Minibinder variants against the Actinomycetes transcriptional regulator WhiB

Target, WhiB (possibly one domain of it): MSDWRHNAICRDEDPELFFPVGNSGPALAQIADAKLVCARCPVTADCLSWALKSGQDAGVWGGMSEDERRALKRRNARTRTRSSV

Starting binder: SEARRLRKIERFERVVERQMEAVKADARRRLERADREGRLSPGVRRALIAAHRDSMEGLLQSFYIWLEPEDAERAIREHRGLLEASEAELAQ

A model of the two together, with the target as the first chain:
Amino acid sequence: MSDWRHNAICRDEDPELFFPVGNSGPALAQIADAKLVCARCPVTADCLSWALKSGQDAGVWGGMSEDERRALKRRNARTRTRSSV
Amino acid sequence: SEARRLRKIERFERVVERQMEAVKADARRRLERADREGRLSPGVRRALIAAHRDSMEGLLQSFYIWLEPEDAERAIREHRGLLEASEAELAQ
């Protein structure tokens, strides 16, 4: 069973790196560090797609912060909501 | 090693549990805001609780990132009770 998760390099990091607490300078630095790991990951696109599909609100996934994914979800919901009226 | 695997499982379980508390707290704040603003209809309450459930389900699925599938399945089963308890608390 081929699974992109086995190729994700974040599996070798402390999981807490990808779930910063708070919104202070240390949390922003932690987000930047997590993004550097994701930038080296061969399956970043698969990871991001999964995070969006599975509804991950918190954490750094596929090189995107919580805020970035929230903005992307808002954009997608806008197109879907507009067509339902 | 077995010890390293078990430690990794435990650490990520603590991360997910902490995030589940944050999701619950956020949902409670949204319910309280809607109530204060006079907009907490039964439909709005159901929508906010549904959003909370969607966020929690996503958190449970995150176990598949760091854990082998068998371990992830077990962790999800063990944490579903927390999701259900959180939802029940919000629905009261």

Nothing here was measured experimentally; both the structures and the effects on binding are computational predictions.

The first variant, Lys8Gln + Val15Ser + Arg18Gly + Asp54Ser, was predicted to destabilize the complex relative to the starting binder. On binder helix 1, Lys8 had hydrogen-bonded to the backbone of target Arg11, Val15 had rested against target Glu16 and Phe19, and Arg18 had formed a salt bridge with that glutamate. Asp54, on helix 2, had only grazed the target. No reliable pose emerged, and the loss could not be assigned to one edit.

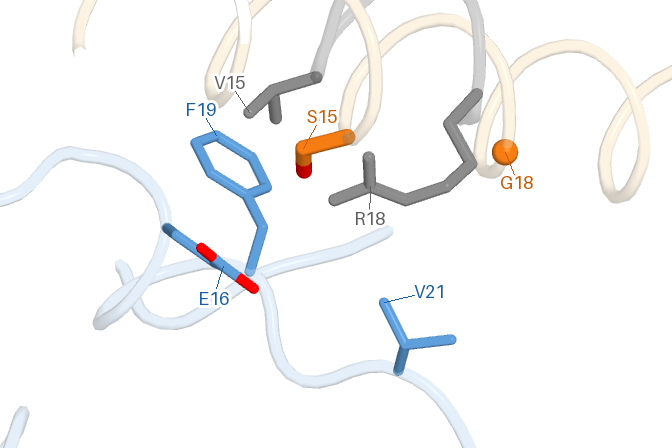
Val15Ser and Arg18Gly near target Glu16, Phe19 and Val21, with old side chains in gray, new ones in orange and target residues in blue. Throughout, dashed lines are the polar contacts of just the one model drawn; only those that persist from model to model count as bonds in the text.

Arg39Ala + Trp66Arg was also predicted to destabilize the starting complex. Binder Arg39 lay in a loop without lasting target contacts, whereas Trp66 on helix 2 had nestled among target Cys10, Arg11, Pro15, Phe18, Phe19 and Trp61. A charged arginine probably suited this largely nonpolar pocket poorly, although the variant could not be placed with confidence.

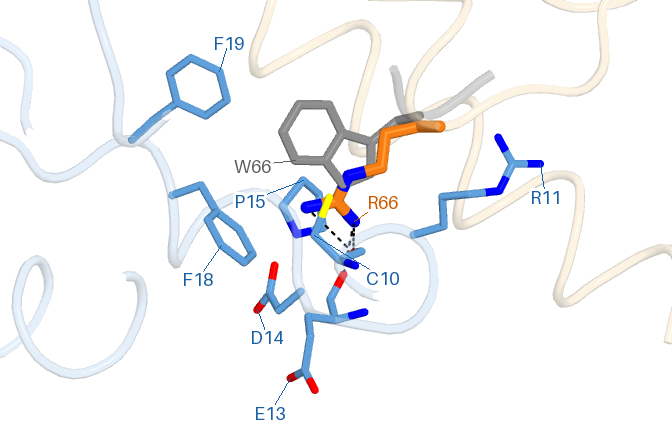
Trp66Arg among target Cys10, Arg11, Pro15, Phe18 and Phe19.

Destabilization was likewise predicted for Leu59Arg + Gln61Glu + Ser62Val + Ile65Glu, all on helix 2. The first three positions had touched the target only lightly, but Ile65 had sat against target Trp4, Arg5, Trp50 and Trp61. With no dependable pose to inspect, the cost of burying a carboxylate among tryptophans was only a plausible explanation.

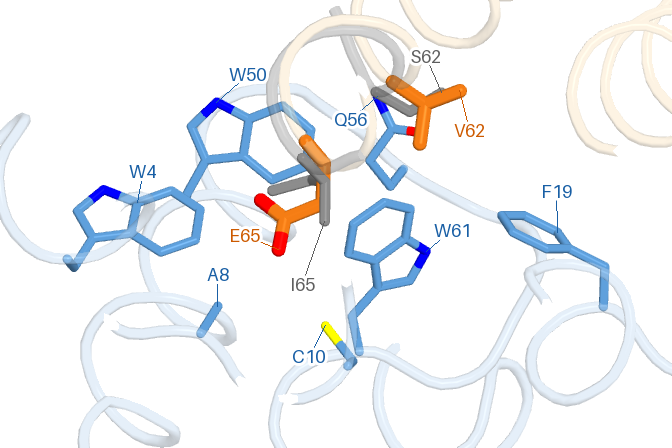
Ile65Glu and Ser62Val near target Trp4, Trp50 and Trp61.

Ile65Val was predicted to stabilize the complex greatly and became the current lead. Valine kept the same target neighbors and the backbone hydrogen bond to target Arg11. On binder helix 1, Arg11 gained packing against target Asp14, and Arg18 reached target Val21 and the backbone of target Phe19. A side chain one carbon smaller may have let both helices settle more comfortably.

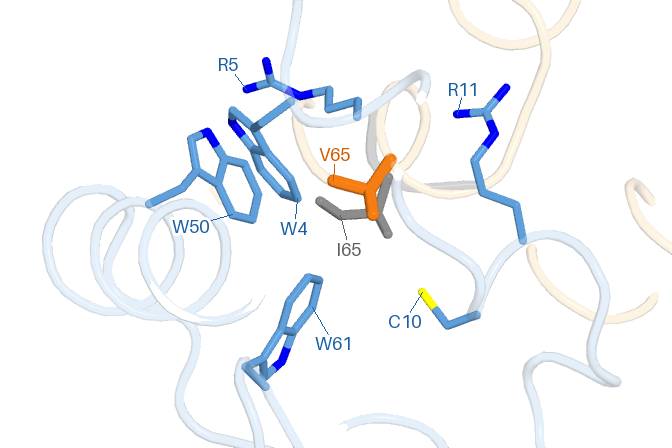
Ile65Val among target Trp4, Arg5, Trp50 and Trp61.

Against this lead, Gln61Asp + Val65Met was predicted to be strongly destabilizing. Binder Asp61 only brushed the target, while Met65 stayed among the target tryptophans but lost the backbone hydrogen bond to target Arg11. Some helix 1 contacts disappeared too, suggesting that the longer side chain, the new charge or both had shifted the binder.

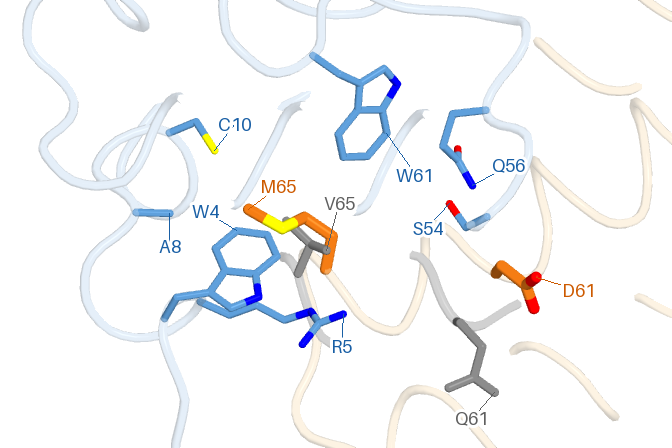
Val65Met and Gln61Asp near target Trp4, Arg5, Gln56 and Trp61.

The single edit Arg11Gln was predicted to destabilize the complex. The binder's arginine had lain against target Asp14 and formed a salt bridge with it; the neutral glutamine leaned on target Pro15 instead. In this background, the new packing apparently did not make up for the lost charge pair.

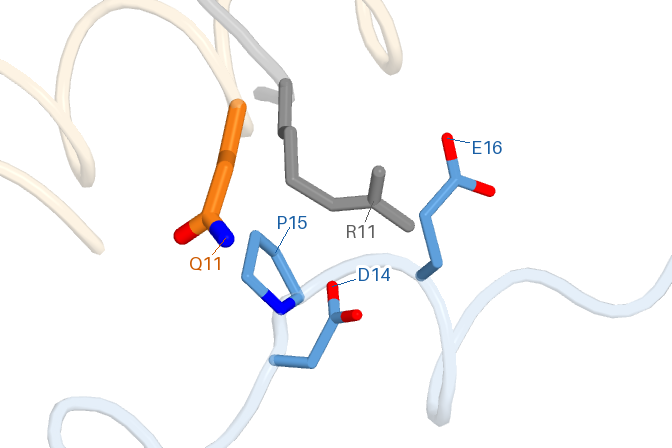
Arg11Gln beside target Asp14, Pro15 and Glu16.

Lys8Val + Ser62Met + Val65Arg + Trp66Arg brought a large predicted destabilization, with no trustworthy pose. Binder Val65 and Trp66 had occupied neighboring nonpolar pockets, where positive charges were probably hard to accommodate. Valine also could not supply the hydrogen bond from binder Lys8, and methionine added bulk where Ser62 had met target Trp61.

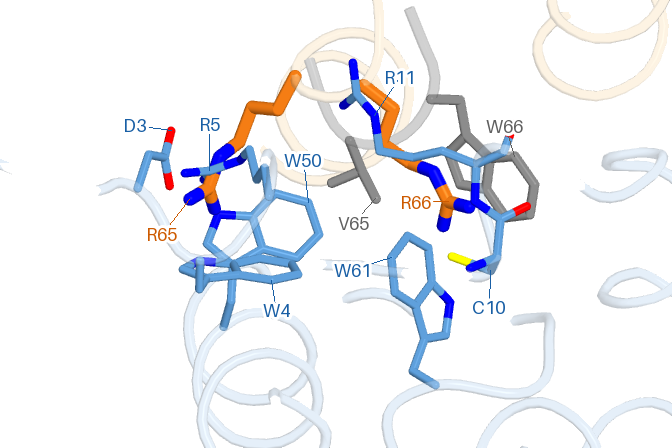
Trp66Arg and Val65Arg, laid onto the earlier design's pose, near target Trp4, Cys10, Trp50 and Trp61.

Arg4Glu + Gln19Phe + Leu59Arg + Glu68Gln was predicted to destabilize the complex severely. Binder Arg4 and Leu59 had made little or no contact, but Gln19 on helix 1 had lain against target Phe19 and Ala58, and loop residue Glu68 had paired with target Arg11. Crowding at position 19 or loss of that salt bridge may have contributed, though the binding geometry remained uncertain.

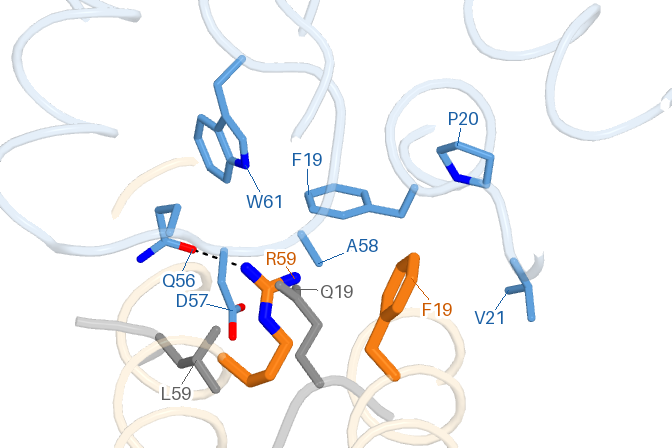
Gln19Phe and Leu59Arg near target Phe19, Gln56 and Ala58.

For Phe12Ile + Gly58Tyr + Gln61Tyr + Val65Leu, the prediction was again strong destabilization. Binder Phe12 on helix 1 had covered target Pro15 and Phe19, and the backbone of Gly58 on helix 2 had hydrogen-bonded to target Gln56. The bulky tyrosines and differently branched leucine may have prevented a close approach, but there was no reliable pose to confirm it.

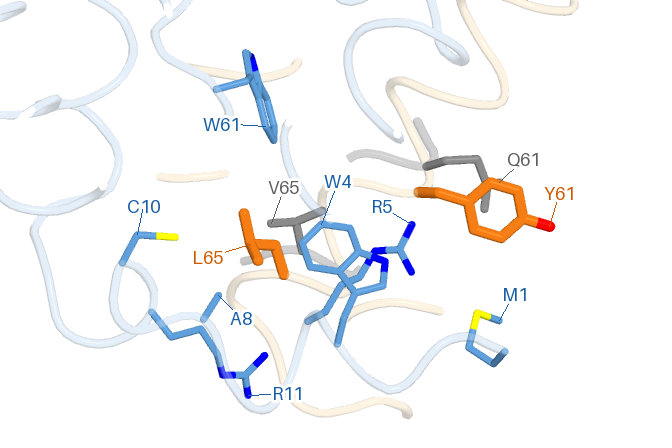
Val65Leu and Gln61Tyr near target Trp4, Arg5 and Trp61.

Phe12Asp + Gly58Tyr + Val65Gln + Trp66Phe was predicted to destabilize the complex greatly and left the binder's placement unresolved. It put polar groups at two nonpolar contacts, enlarged the glycine beside target Gln56 and shrank the ring at binder position 66. Any of these could have been costly.

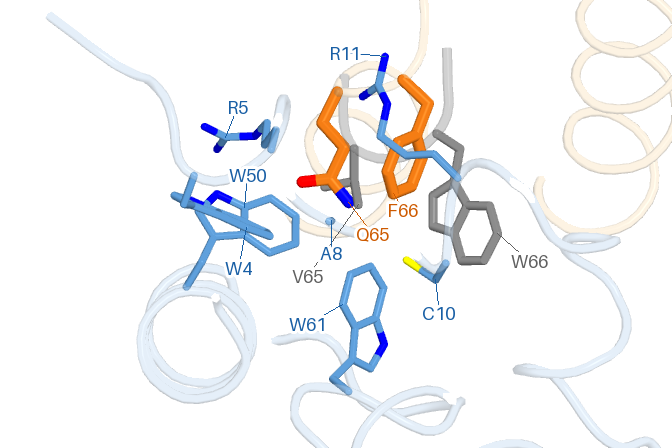
Val65Gln and Trp66Phe, laid onto the earlier design's pose, near target Trp4, Cys10, Trp50 and Trp61.

A large destabilization was also predicted for Gln61Ile + Trp66Phe. Binder Ile61 gained packing against target Trp50, and Phe66 still met target Cys10, Pro15, Phe18 and Phe19 while adding Trp61, so local contacts did not explain the result. Binder Arg11 and Gln19 lost packing, perhaps reflecting a shift of helix 1.

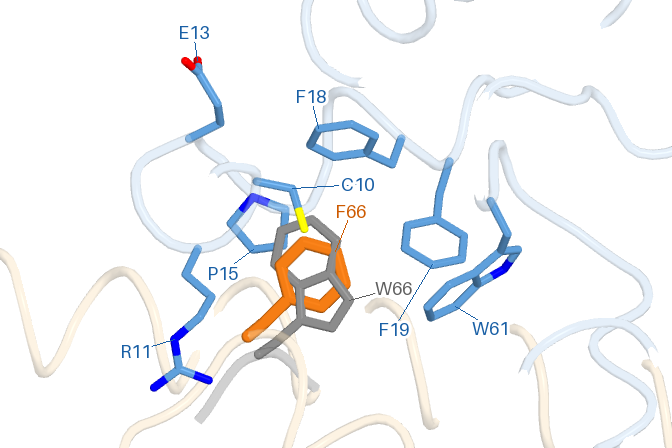
Trp66Phe among target Cys10, Pro15, Phe18, Phe19 and Trp61.

Phe12Gly + Arg18Met + Ser62Met + Tyr64Asp was predicted to destabilize the complex sharply. Binder Gly12 gave up nearly all the packing on target Pro15 and Phe19, and Met18 kept none of the arginine's contacts. On helix 2, Met62 reached target Trp50 and Asp64 traded a backbone hydrogen bond to target Arg11 for contact with target Arg5, while Gly58 lost its hydrogen bond. Glycine's flexibility may also have loosened helix 1.

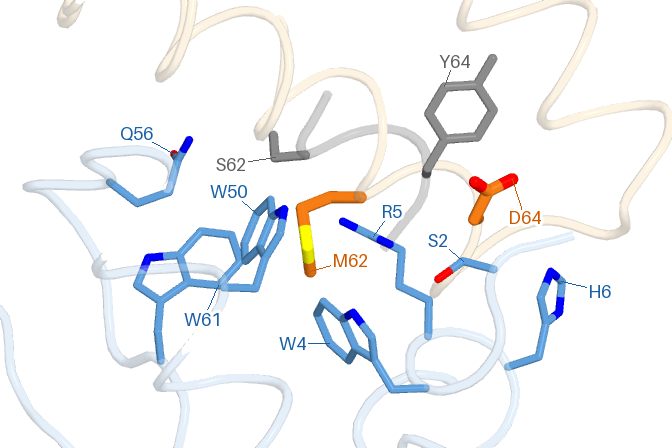
Ser62Met and Tyr64Asp near target Arg5, Trp50 and Trp61.

Arg18Lys was predicted to destabilize the complex. Lysine preserved the salt bridge with target Glu16 but lost the hydrogen bond to the backbone of target Phe19 and the contact with target Val21. Despite some gains elsewhere, charge alone seemed not to replace what arginine's broad guanidinium group had offered.

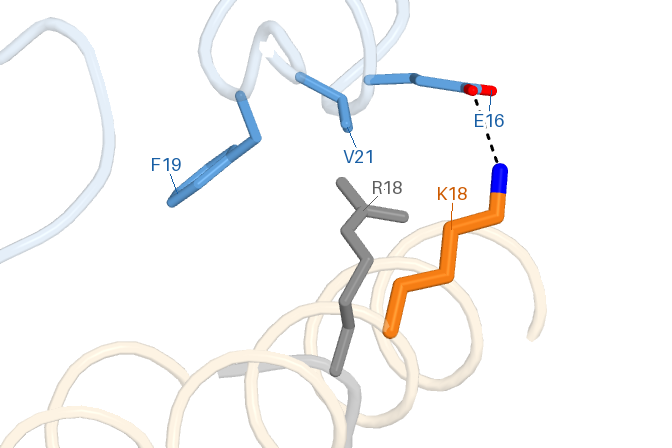
Arg18Lys beside target Glu16, Phe19 and Val21.

Val65Asp was predicted to destabilize the complex heavily, and no credible pose was found. Valine had fitted against target Trp4, Arg5, Trp50 and Trp61. Because aspartate is similar in size, the likely problem was stripping water from a charge to place it in an aromatic pocket.

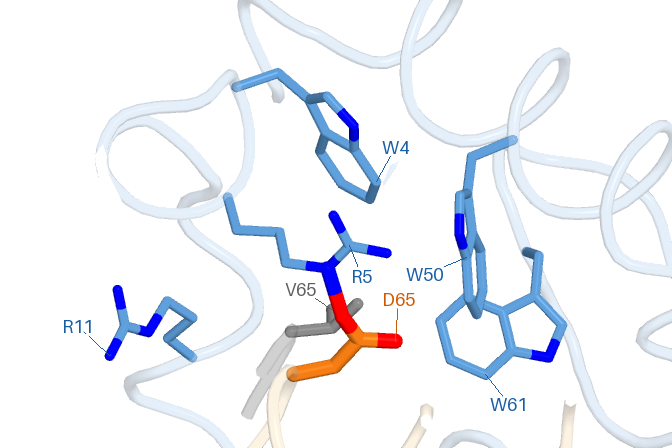
Val65Asp among target Trp4, Arg5, Trp50 and Trp61.

Phe12Met + Arg18Leu + Ala22Ile + Tyr64Glu was predicted to stabilize the complex, and these edits joined Ile65Val in the current lead. Binder Met12 retained contact with target Pro15 and Phe19. Leu18 gave up the arginine's polar bonds, but Ile22, a helical turn away, packed against target Val21, which alanine had not reached. Glu64 lost a backbone hydrogen bond and only skimmed target Arg5 and Arg11, though its charge complemented theirs. Binder Ser55 and Gln61 also engaged target Asp57 and Trp50, respectively. The gains apparently outweighed the losses, but no edit could be credited alone.

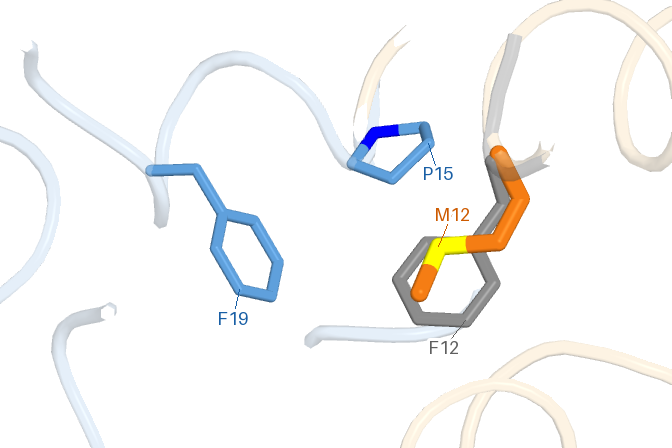
Phe12Met beside target Pro15 and Phe19.

On the new lead, Ser62Ala + Val65Phe + Trp66Arg + Pro69Glu was predicted to be greatly destabilizing, without a well-defined pose. Binder Ser62 had rested on target Trp61, while Pro69 on helix 3 had made no lasting contact. Phenylalanine may have overfilled the valine's pocket, and arginine again brought charge to the tryptophan's nonpolar site.

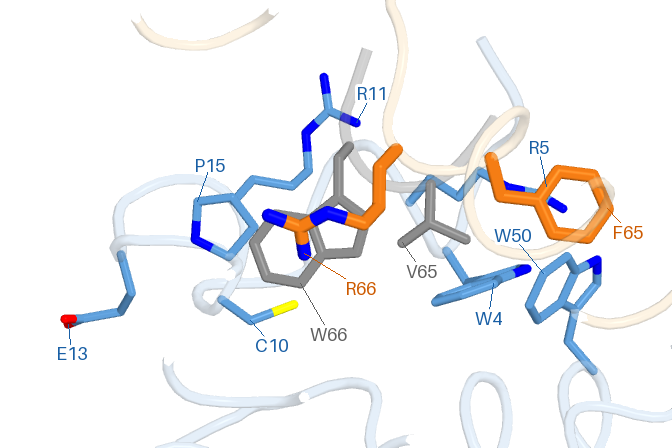
Trp66Arg and Val65Phe, laid onto the earlier design's pose, near target Trp4, Cys10, Pro15 and Trp50.

Lys8Tyr was predicted to leave stability essentially unchanged and was not carried forward. In the current lead, binder Lys8 only grazed target Arg11; tyrosine hydrogen-bonded to the backbone of target Arg11 and Glu13 and lay against target Pro15. These added contacts brought no clear predicted benefit.

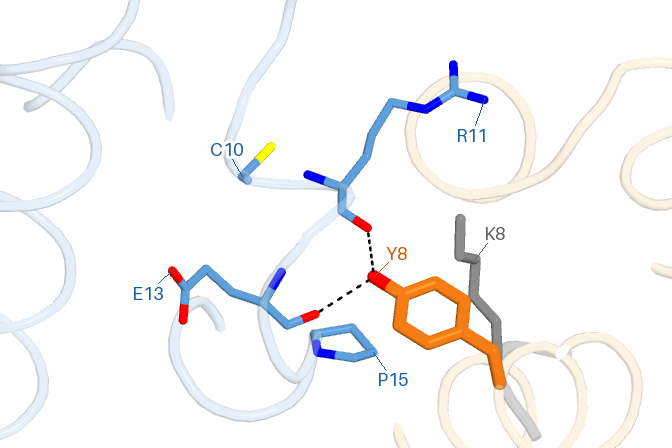
Lys8Tyr near target Arg11, Glu13 and Pro15.

Arg11Gln + Val23Met was predicted to stabilize the complex and became the current lead. Binder Gln11 gave up the salt bridge with target Asp14 but stayed against target Pro15, while Met23, farther along helix 1, just reached target Ala58. Binder Lys8 gained contacts with target Glu13 and Pro15, and Met12 lost target Phe19. Since Arg11Gln alone had been unfavorable on an earlier lead, the gain may have depended on Met23 or on the edits adopted in between.

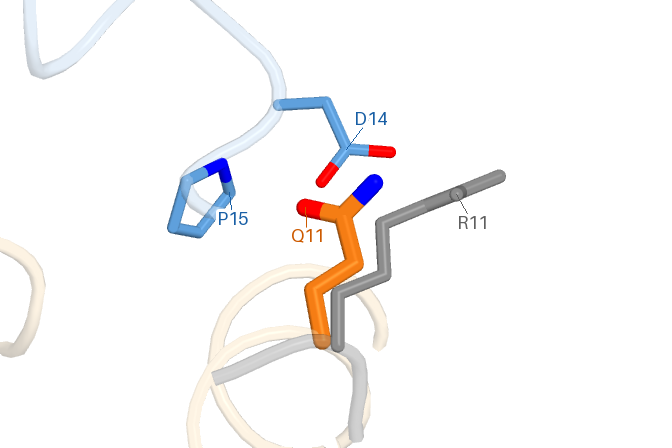
Arg11Gln beside target Asp14 and Pro15.

This last variant was the best overall, with a complex predicted to be far more stable than the starting one. It carried Arg11Gln + Phe12Met + Arg18Leu + Ala22Ile + Val23Met + Tyr64Glu + Ile65Val.

Final binder: SEARRLRKIEQMERVVELQMEIMKADARRRLERADREGRLSPGVRRALIAAHRDSMEGLLQSFEVWLEPEDAERAIREHRGLLEASEAELAQ

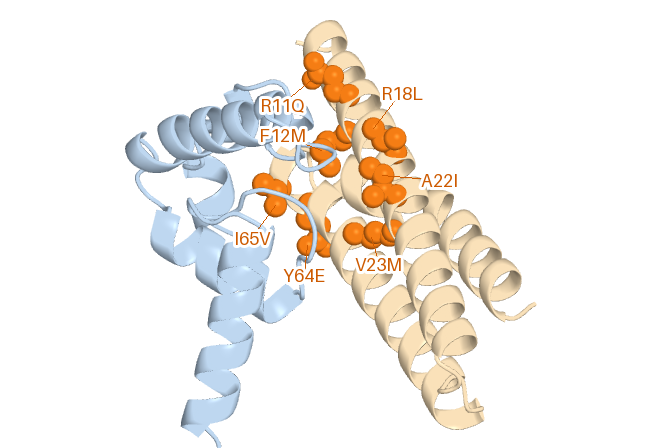
The whole final complex, with the target in pale blue, the binder in pale orange and side chains that differ from the start as orange spheres.

Overall, the predictions favored a binder anchored by adjacent nonpolar residues on helix 2: a compact valine at position 65 against target Trp4, Trp50 and Trp61, and a tryptophan at 66 against target Cys10, Pro15, Phe18 and Phe19. Around them, the best design kept a small Gly58 and Ser62, used Ser55 to hydrogen-bond to target Asp57, and paired acidic Glu64 and Glu68 with target Arg5 and Arg11, respectively. On helix 1, the favored pattern was nonpolar side chains at 12, 15 and 22, assisted by Gln19, along target Pro15, Phe19 and Val21, with a hydrogen-bond donor at 8. The salt bridges from binder positions 11 and 18 were dispensable in suitable combinations. The predictions argued most directly against aspartate at 65. From combined edits only, they also disfavored other polar or larger residues there, replacement of Trp66, tyrosine at 58, and glycine or aspartate at 12.